# Reshaping a nanobody against a FixH family protein

The surface this nanobody covers belongs to a FixH family protein from Bacillaceae. It is a patch of strands and adjoining loops, with glutamates on one side and histidines and methionines on the other. All structures and outcomes here are computed, and none is measured in an assay.

Target sequence: MKKMNRWIPFLIMTIALTACGDREQHAEHKEKKEVSTEMLEVQLHGPDTLVKSETGHFEAVVIQGDEKVEDAEEVEFEIWLEGAKETSINLEAENEGNGVYSVKHSFEQEGEYIVQSHVTARDMHTMPTKKVIVSNE

Starting nanobody: QVQLVESGGGLVQVGGSLRLSCVVSGSVFNIYKMGWYRQAPGKRREMVADIITNGRIRYAGSVKGRFTISRDNAKKTSYLQMNNVKPEDTGVYYCRLIASFVYWGQGTQVTVSS

Co-folded model of the target and the binder:
Amino acid sequence: MKKMNRWIPFLIMTIALTACGDREQHAEHKEKKEVSTEMLEVQLHGPDTLVKSETGHFEAVVIQGDEKVEDAEEVEFEIWLEGAKETSINLEAENEGNGVYSVKHSFEQEGEYIVQSHVTARDMHTMPTKKVIVSNE
Amino acid sequence: QVQLVESGGGLVQVGGSLRLSCVVSGSVFNIYKMGWYRQAPGKRREMVADIITNGRIRYAGSVKGRFTISRDNAKKTSYLQMNNVKPEDTGVYYCRLIASFVYWGQGTQVTVSS
């Protein structure tokens, strides 16, 4: 429930509550679902090394508890040469299903790069990184 | 506690201008994205504009060319300059911040009258 911020101390506020015992039907929308409070887990996968111009395939596997998160609001990959984050680029990921979000990217200059996934889902934002070493050959 | 405080809303005539501000109070680190959303009565909340740390800006098509978003990282503030407003711009405008969590302001009303 993303707009539950700043509700406190509201009684039956829109927060992850409650009102168990469902009201009318029981309480709005007479279904009772437990709302997960577990943090997002994002596993960032991809090659550790590439040759210049070789296409790398990078995946973010998005999980909350035991659930594969298939409806992330947004998944982007930020890529930059180490030490030069101000020149970073952002790539929108493809939703592959089963909680997997991916990009393909080719590096045209050798160096050490940081690939950072930016995952927004379930009112959280998680952004793991990995390093990729790009060589001439 | 992190709070987003919007200001600058109110009544404005068709074709007029307003400037909205959103100040982040409290300790928050690694601010990635700041943005503005709006909701008219009976409609879904929709994105208006956002800006990320590397300067990339996005606008909804309905406001492109009329609205300008900017941010002041030192002041943890975002601004939405609304020019040439139209009746369809009426709604509650919400500031949004993406850092470790998604934060929302409580909203400020903008009403465009003829």

Numbering runs sequentially along each chain and follows no antibody scheme. Every swap is made in the binder, and each mutant is built from and compared with the incumbent, the best design up to that point.

## 1. N30Y

Swapping in N30Y is predicted to make the nanobody a stronger binder. In CDR1, the asparagine only grazes target M127, whereas tyrosine rests against it. A broad aromatic ring suits methionine's flexible, nonpolar side chain, which may explain the gain. This mutant becomes the incumbent.

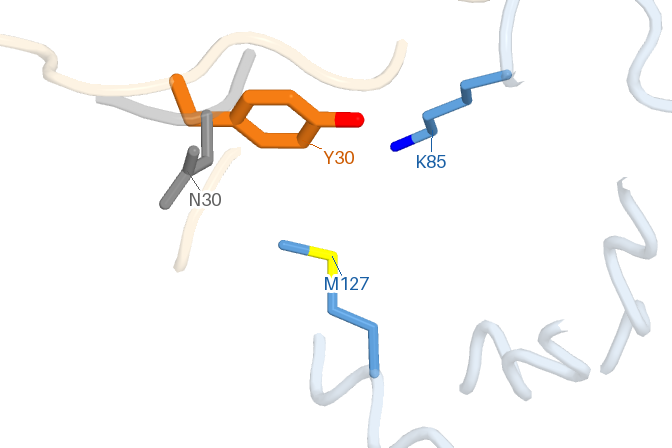
N30Y near target K85 and M127, with the old side chain gray, the new one orange and target residues blue. Dashes in these pictures mark polar contacts in a single prediction; only those that persist from model to model count as bonds in the text.

## 2. Y30W

The binder is altered by Y30W, and its predicted grip loosens. Tryptophan still lies against target M127, but the pose shifts, and binder F101 picks up target M39. The larger ring may fit less comfortably, though the contacts show no clear cause. Y30 stays.

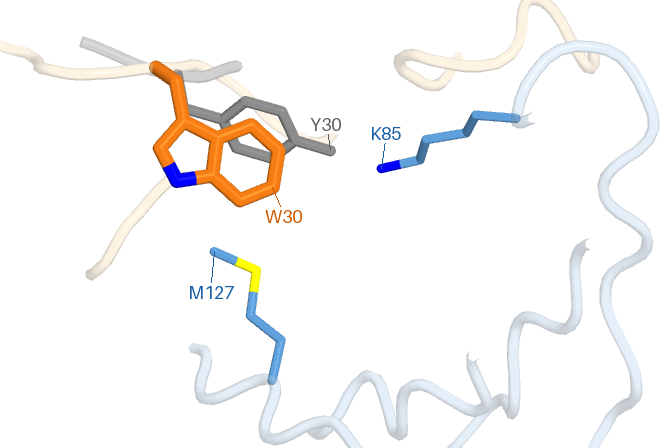
Y30W beside target K85 and M127.

## 3. Y32L

The modelled grip of the Y32L mutant loosens sharply. This CDR1 tyrosine hydrogen-bonds to target E76 and N90 and leans on target H118 and H125. With leucine, the binder cannot be placed reliably, so its contacts are unknown. Losing both ring and hydroxyl probably removes an anchor, and Y32 is kept.

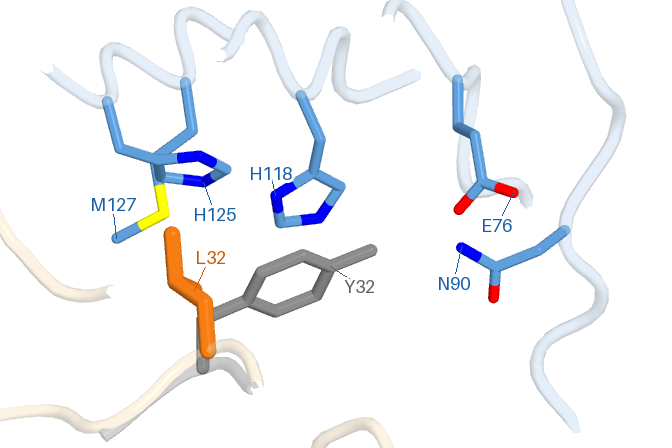
Y32L, overlaid on the earlier pose, with target E76, N90, H118, H125 and M127.

## 4. R96N

Swapping in R96N leaves a much weaker predicted binder. The CDR3 arginine forms a salt bridge with target E73, while asparagine makes no lasting contact and the pose moves. Short and neutral, it presumably lacks the reach and charge this glutamate calls for. R96 remains.

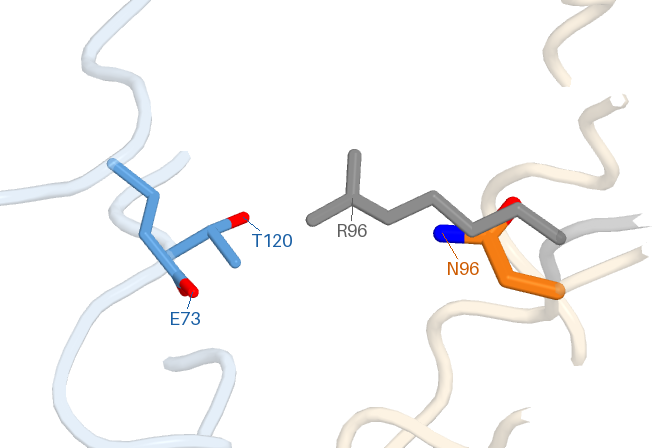
R96N with target E73 and T120.

## 5. A99G

With A99G, the computed grip tightens. Alanine and glycine alike only brush target H125 from this CDR3 position, and the gains appear elsewhere. Binder Y30 now lies against H125 and hydrogen-bonds to its backbone, while binder F101 meets target M39. Removing the methyl group may give the loops room or flexibility to settle. G99 joins the incumbent.

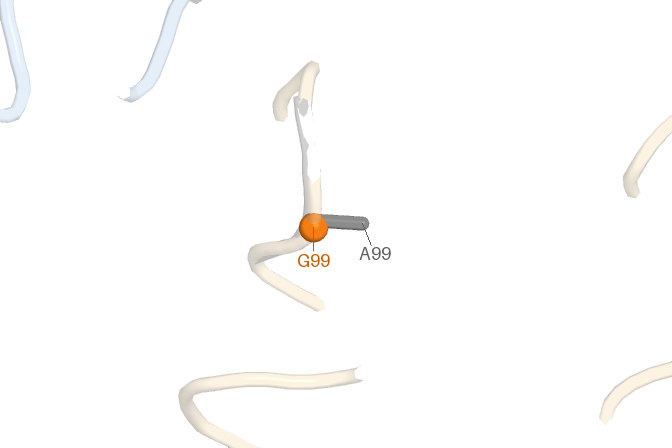
A99G, with the old binder overlaid on the new pose and no target residue close enough to draw.

## 6. S100G

The predicted grip of the S100G mutant stays about the same. Both CDR3 residues pair their backbone with that of target H125. Such a hydrogen bond needs no side chain, so the serine hydroxyl seems dispensable. The incumbent keeps S100.

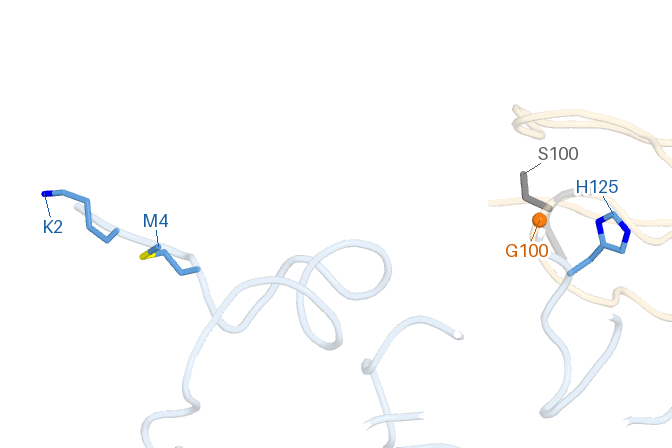
S100G near target K2, M4 and H125.

## 7. Y30G

Swapping in Y30G is expected to weaken binding. Tyrosine covers target H125 and M127 and hydrogen-bonds to the H125 backbone, but glycine only skims M127. The pose shifts and binder N54 gains a hydrogen bond to the backbone of target S88, apparently too little to replace the ring. Y30 is retained.

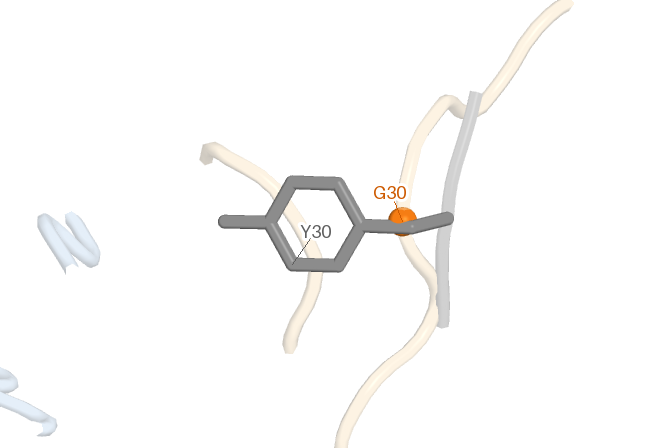
Y30G, with the old binder overlaid on the new pose and no target residue within drawing range.

## 8. F29E

The binder is altered by F29E, and its modelled grip is essentially unchanged. Neither residue holds a steady target contact from this spot in CDR1. That may be why such a drastic chemical change is tolerated, even though the pose moves. The incumbent stands.

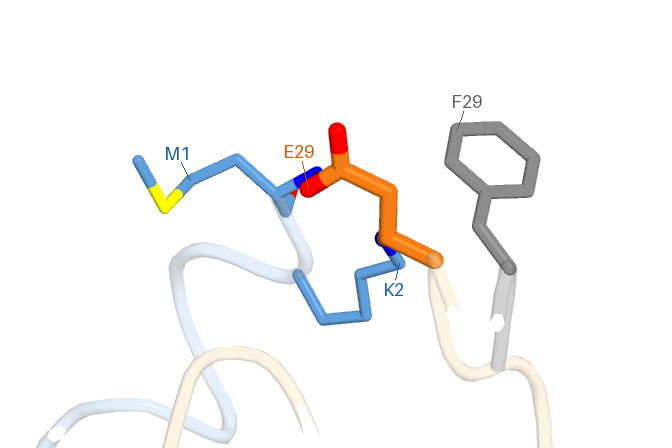
F29E near target M1 and K2, with the old binder overlaid on the new pose.

## 9. R58K, G99I and F101W

The predicted grip of the R58K, G99I and F101W mutant loosens greatly. In CDR2, lysine keeps arginine's salt bridges to target E74 and E92 and adds target E76. In CDR3, isoleucine still only grazes target H125, and tryptophan holds target M124 but loses M39. The pose shifts, and binder Y30 leaves H125. Crowding in CDR3 is plausible, but the swaps cannot be judged separately, and none is kept.

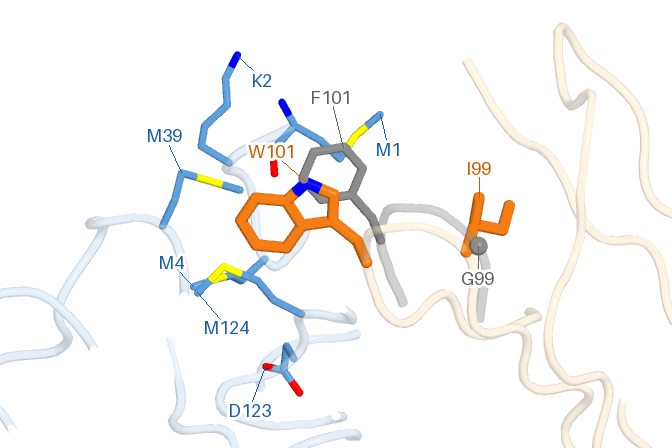
G99I and F101W with target residues including M39, D123 and M124, the old binder overlaid on the new pose.

## 10. F101M

Swapping in F101M gives a weaker binder in the model. Phenylalanine touches both target M39 and M124, while methionine reaches only M124, in a shifted pose. Tryptophan also misses M39, suggesting that the shape of the phenyl ring matters beyond mere greasiness. F101 stays.

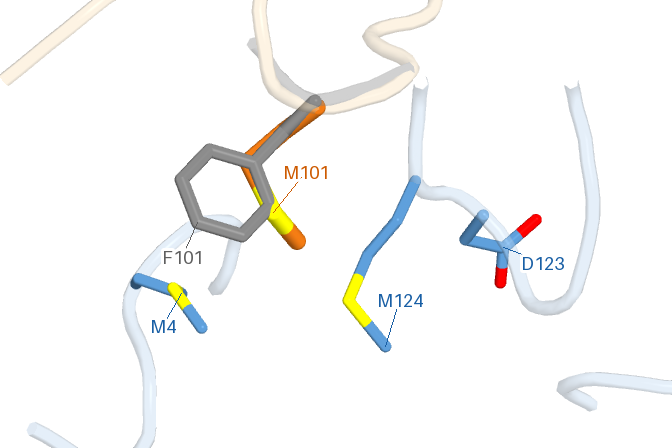
F101M with target M4, D123 and M124, the old binder overlaid on the new pose.

## 11. S100Y

With S100Y, the computed grip loosens. Tyrosine settles against target M127 but gives up serine's backbone hydrogen bond to target H125. Binder Y30 also loses H125, and binder F101 loses target M39. The new ring may compete with Y30 for the same patch. The swap is dropped.

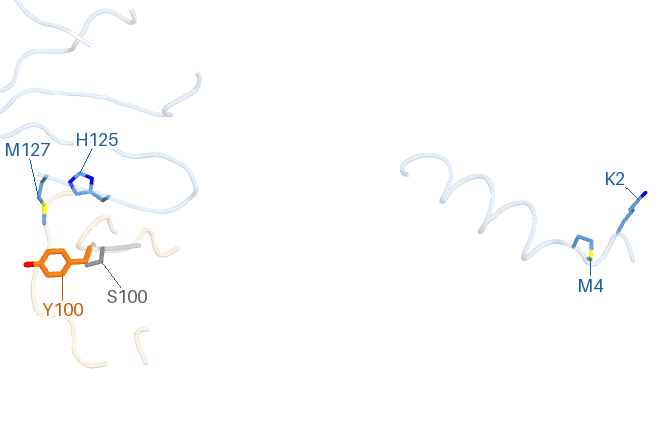
S100Y near target K2, M4, H125 and M127.

## 12. Y30I, G99D and V102A

The modelled grip of the Y30I, G99D and V102A mutant is far looser. Isoleucine lets go of target H125 and M127, while aspartate, like glycine, only brushes H125. In CDR3, alanine preserves valine's backbone hydrogen bond and packing with target D123. Losing Y30 is a likely contributor, given the single swaps there, though its share is unknown. The incumbent is unchanged.

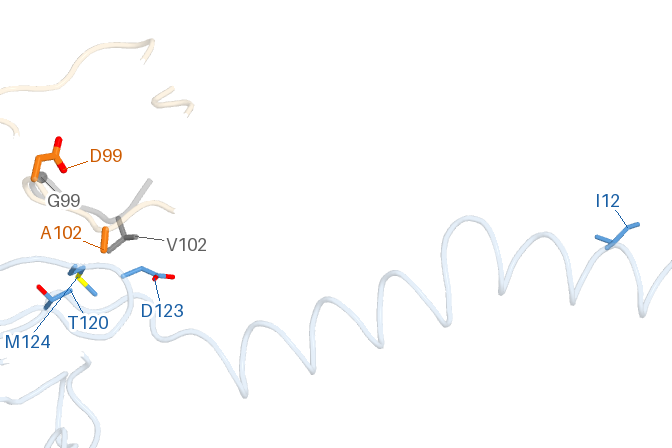
G99D and V102A with target I12, T120, D123 and M124.

## 13. N54V, G99R and S100R

Swapping in N54V, G99R and S100R is predicted to weaken binding severely. In CDR2, valine cannot form asparagine's hydrogen bonds to target S88 and N90, and merely skirts these residues and target E78. Neither arginine finds a salt bridge: R99 grazes target H125, and R100 keeps the backbone bond to it. The pose moves and binder Y30 loses H125. Lost polar contacts and added bulk could both contribute, and all three swaps are discarded.

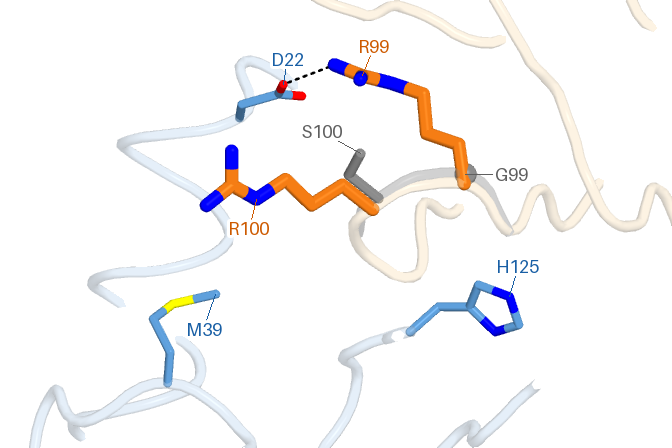
G99R and S100R with target D22, M39 and H125, the old binder overlaid on the new pose.

## 14. F29E, I57K and S100G

The binder is altered by F29E, I57K and S100G, and its predicted grip tightens. Position 29 and position 57, in CDR2, make no steady target contact before or after, and G100 keeps the backbone pairing with target H125. New hydrogen bonds to H125 come from binder Y30 and the backbone of binder G99, so the benefit looks indirect.

F29E and S100G are each about neutral alone, but I57K is never tested alone, so the cause could be that swap or the combination. All three enter the incumbent.

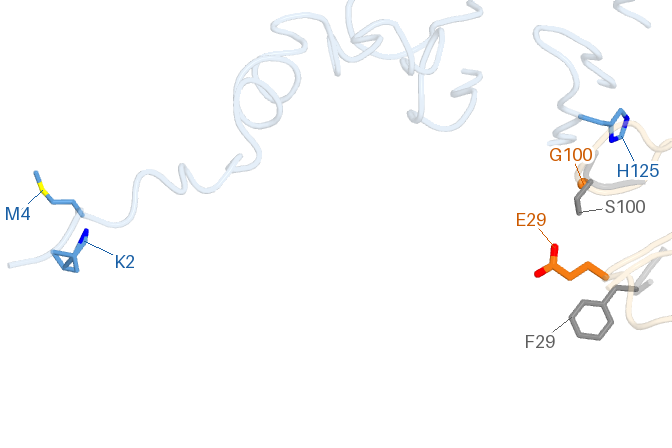
F29E and S100G near target K2, M4 and H125.

## 15. Y30N

The computed grip of the Y30N mutant loosens. Restoring the original asparagine keeps contact with target M127 but forfeits tyrosine's packing and hydrogen bonds with target H125. The bond from binder G99 to H125 disappears too, hinting that these contacts support one another. Y30 remains.

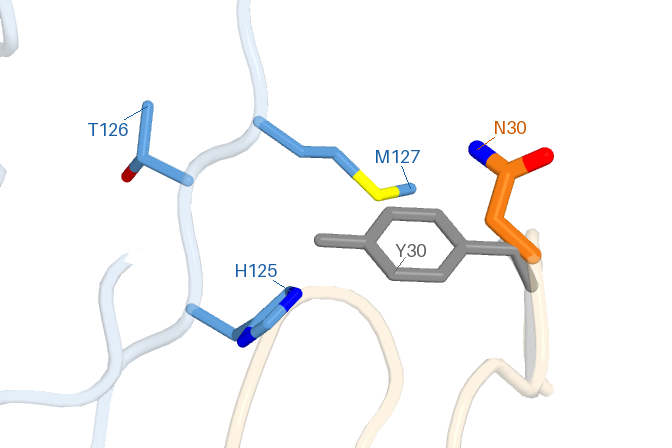
Y30N beside target H125, T126 and M127.

## 16. V102S

Swapping in V102S leaves a weaker predicted binder. Serine keeps valine's backbone bond and packing with target D123, so the local contacts do not explain the result. Farther off, binder Y30 and G99 each lose a hydrogen bond to target H125, while binder R58 gains a salt bridge to target E76. Branched valine may help hold CDR3 in shape, and it is kept.

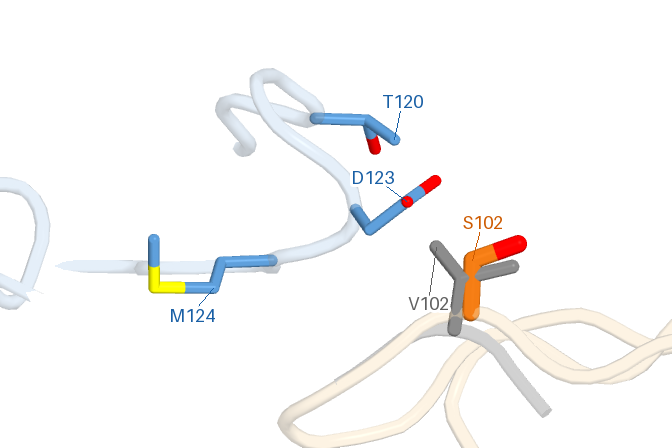
V102S with target T120, D123 and M124.

## 17. I98Y

With I98Y, the modelled grip loosens sharply. Like isoleucine, tyrosine sits against target H125 from CDR3, and it also reaches target T120, while binder V102 picks up target M124. Yet binder Y30 loses all contact with H125. The bulkier ring seems to disturb a better arrangement around that histidine. I98 stays.

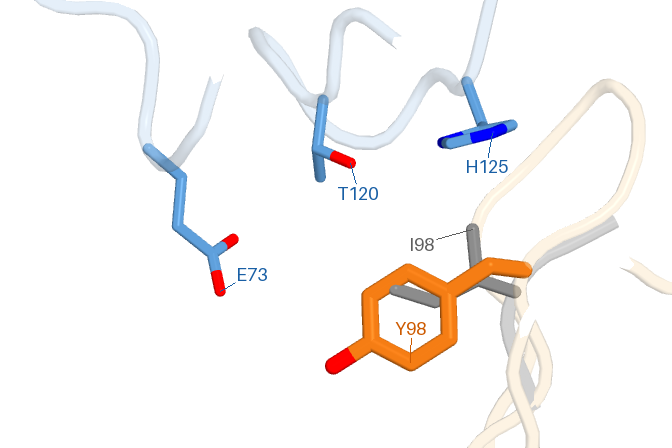
I98Y among target E73, T120 and H125.

## 18. Y30N, R56K and G100H

The predicted grip of the Y30N, R56K and G100H mutant is much looser. Asparagine loses tyrosine's hold on target H125 and M127. In CDR2, lysine gives up arginine's salt bridge to target E76 and only grazes target N90, while binder K33 takes up E76. Histidine keeps the backbone pairing with H125, but binder G99 loses its bond there. Y30N is costly alone, and the other swaps may deepen the loss. None is adopted.

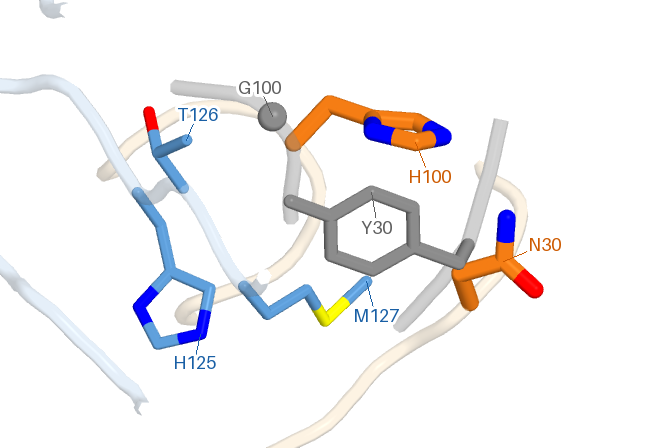
Y30N and G100H with target H125, T126 and M127.

## What this target wants from a binder

The best design overall is mutant 14, carrying F29E, N30Y, I57K, A99G and S100G. It is predicted to bind far better than the starting nanobody, and its interface is modelled with confidence.

Final nanobody: QVQLVESGGGLVQVGGSLRLSCVVSGSVEYIYKMGWYRQAPGKRREMVADIITNGRKRYAGSVKGRFTISRDNAKKTSYLQMNNVKPEDTGVYYCRLIGGFVYWGQGTQVTVSS

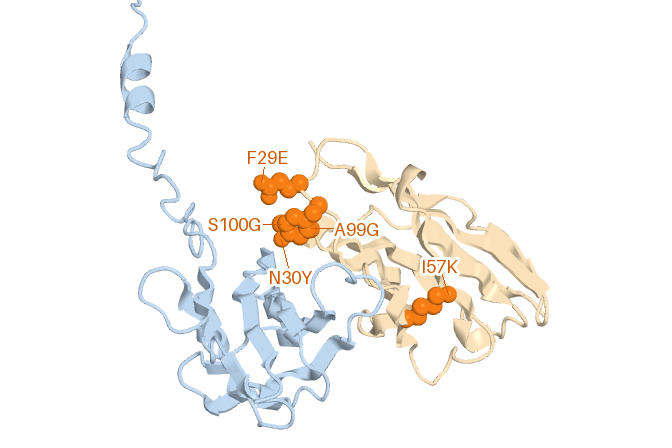
The final complex, with the target pale blue, the binder pale orange and side chains that differ from the start shown as orange spheres.

The predictions favor a binder that closely surrounds target H125. They prefer tyrosine at binder position 30, spanning H125 and M127, tyrosine at 32, against H118 and H125, and isoleucine at 98. Glycine suits 99, and a small residue suits 100, where the backbone does the bonding. Further along CDR3, they favor phenylalanine at 101 for target M39 and M124, and valine at 102 beside target D123.

On the acidic side, long positive side chains meet the glutamates: binder R96 pairs with target E73, binder K33 and R58 with E74, and binder R56 with E76. Binder N54 supplies polar contacts to target S88 and N90. Of these binder residues, only R96 is tested alone, so its case is the firmest.

The predictions argue against stripping the ring from 30 or 32, enlarging Y30 to tryptophan, replacing R96 with a short neutral residue, or adding bulk at 98 to 100. New contacts offer little when they come at the expense of the hold on target H125.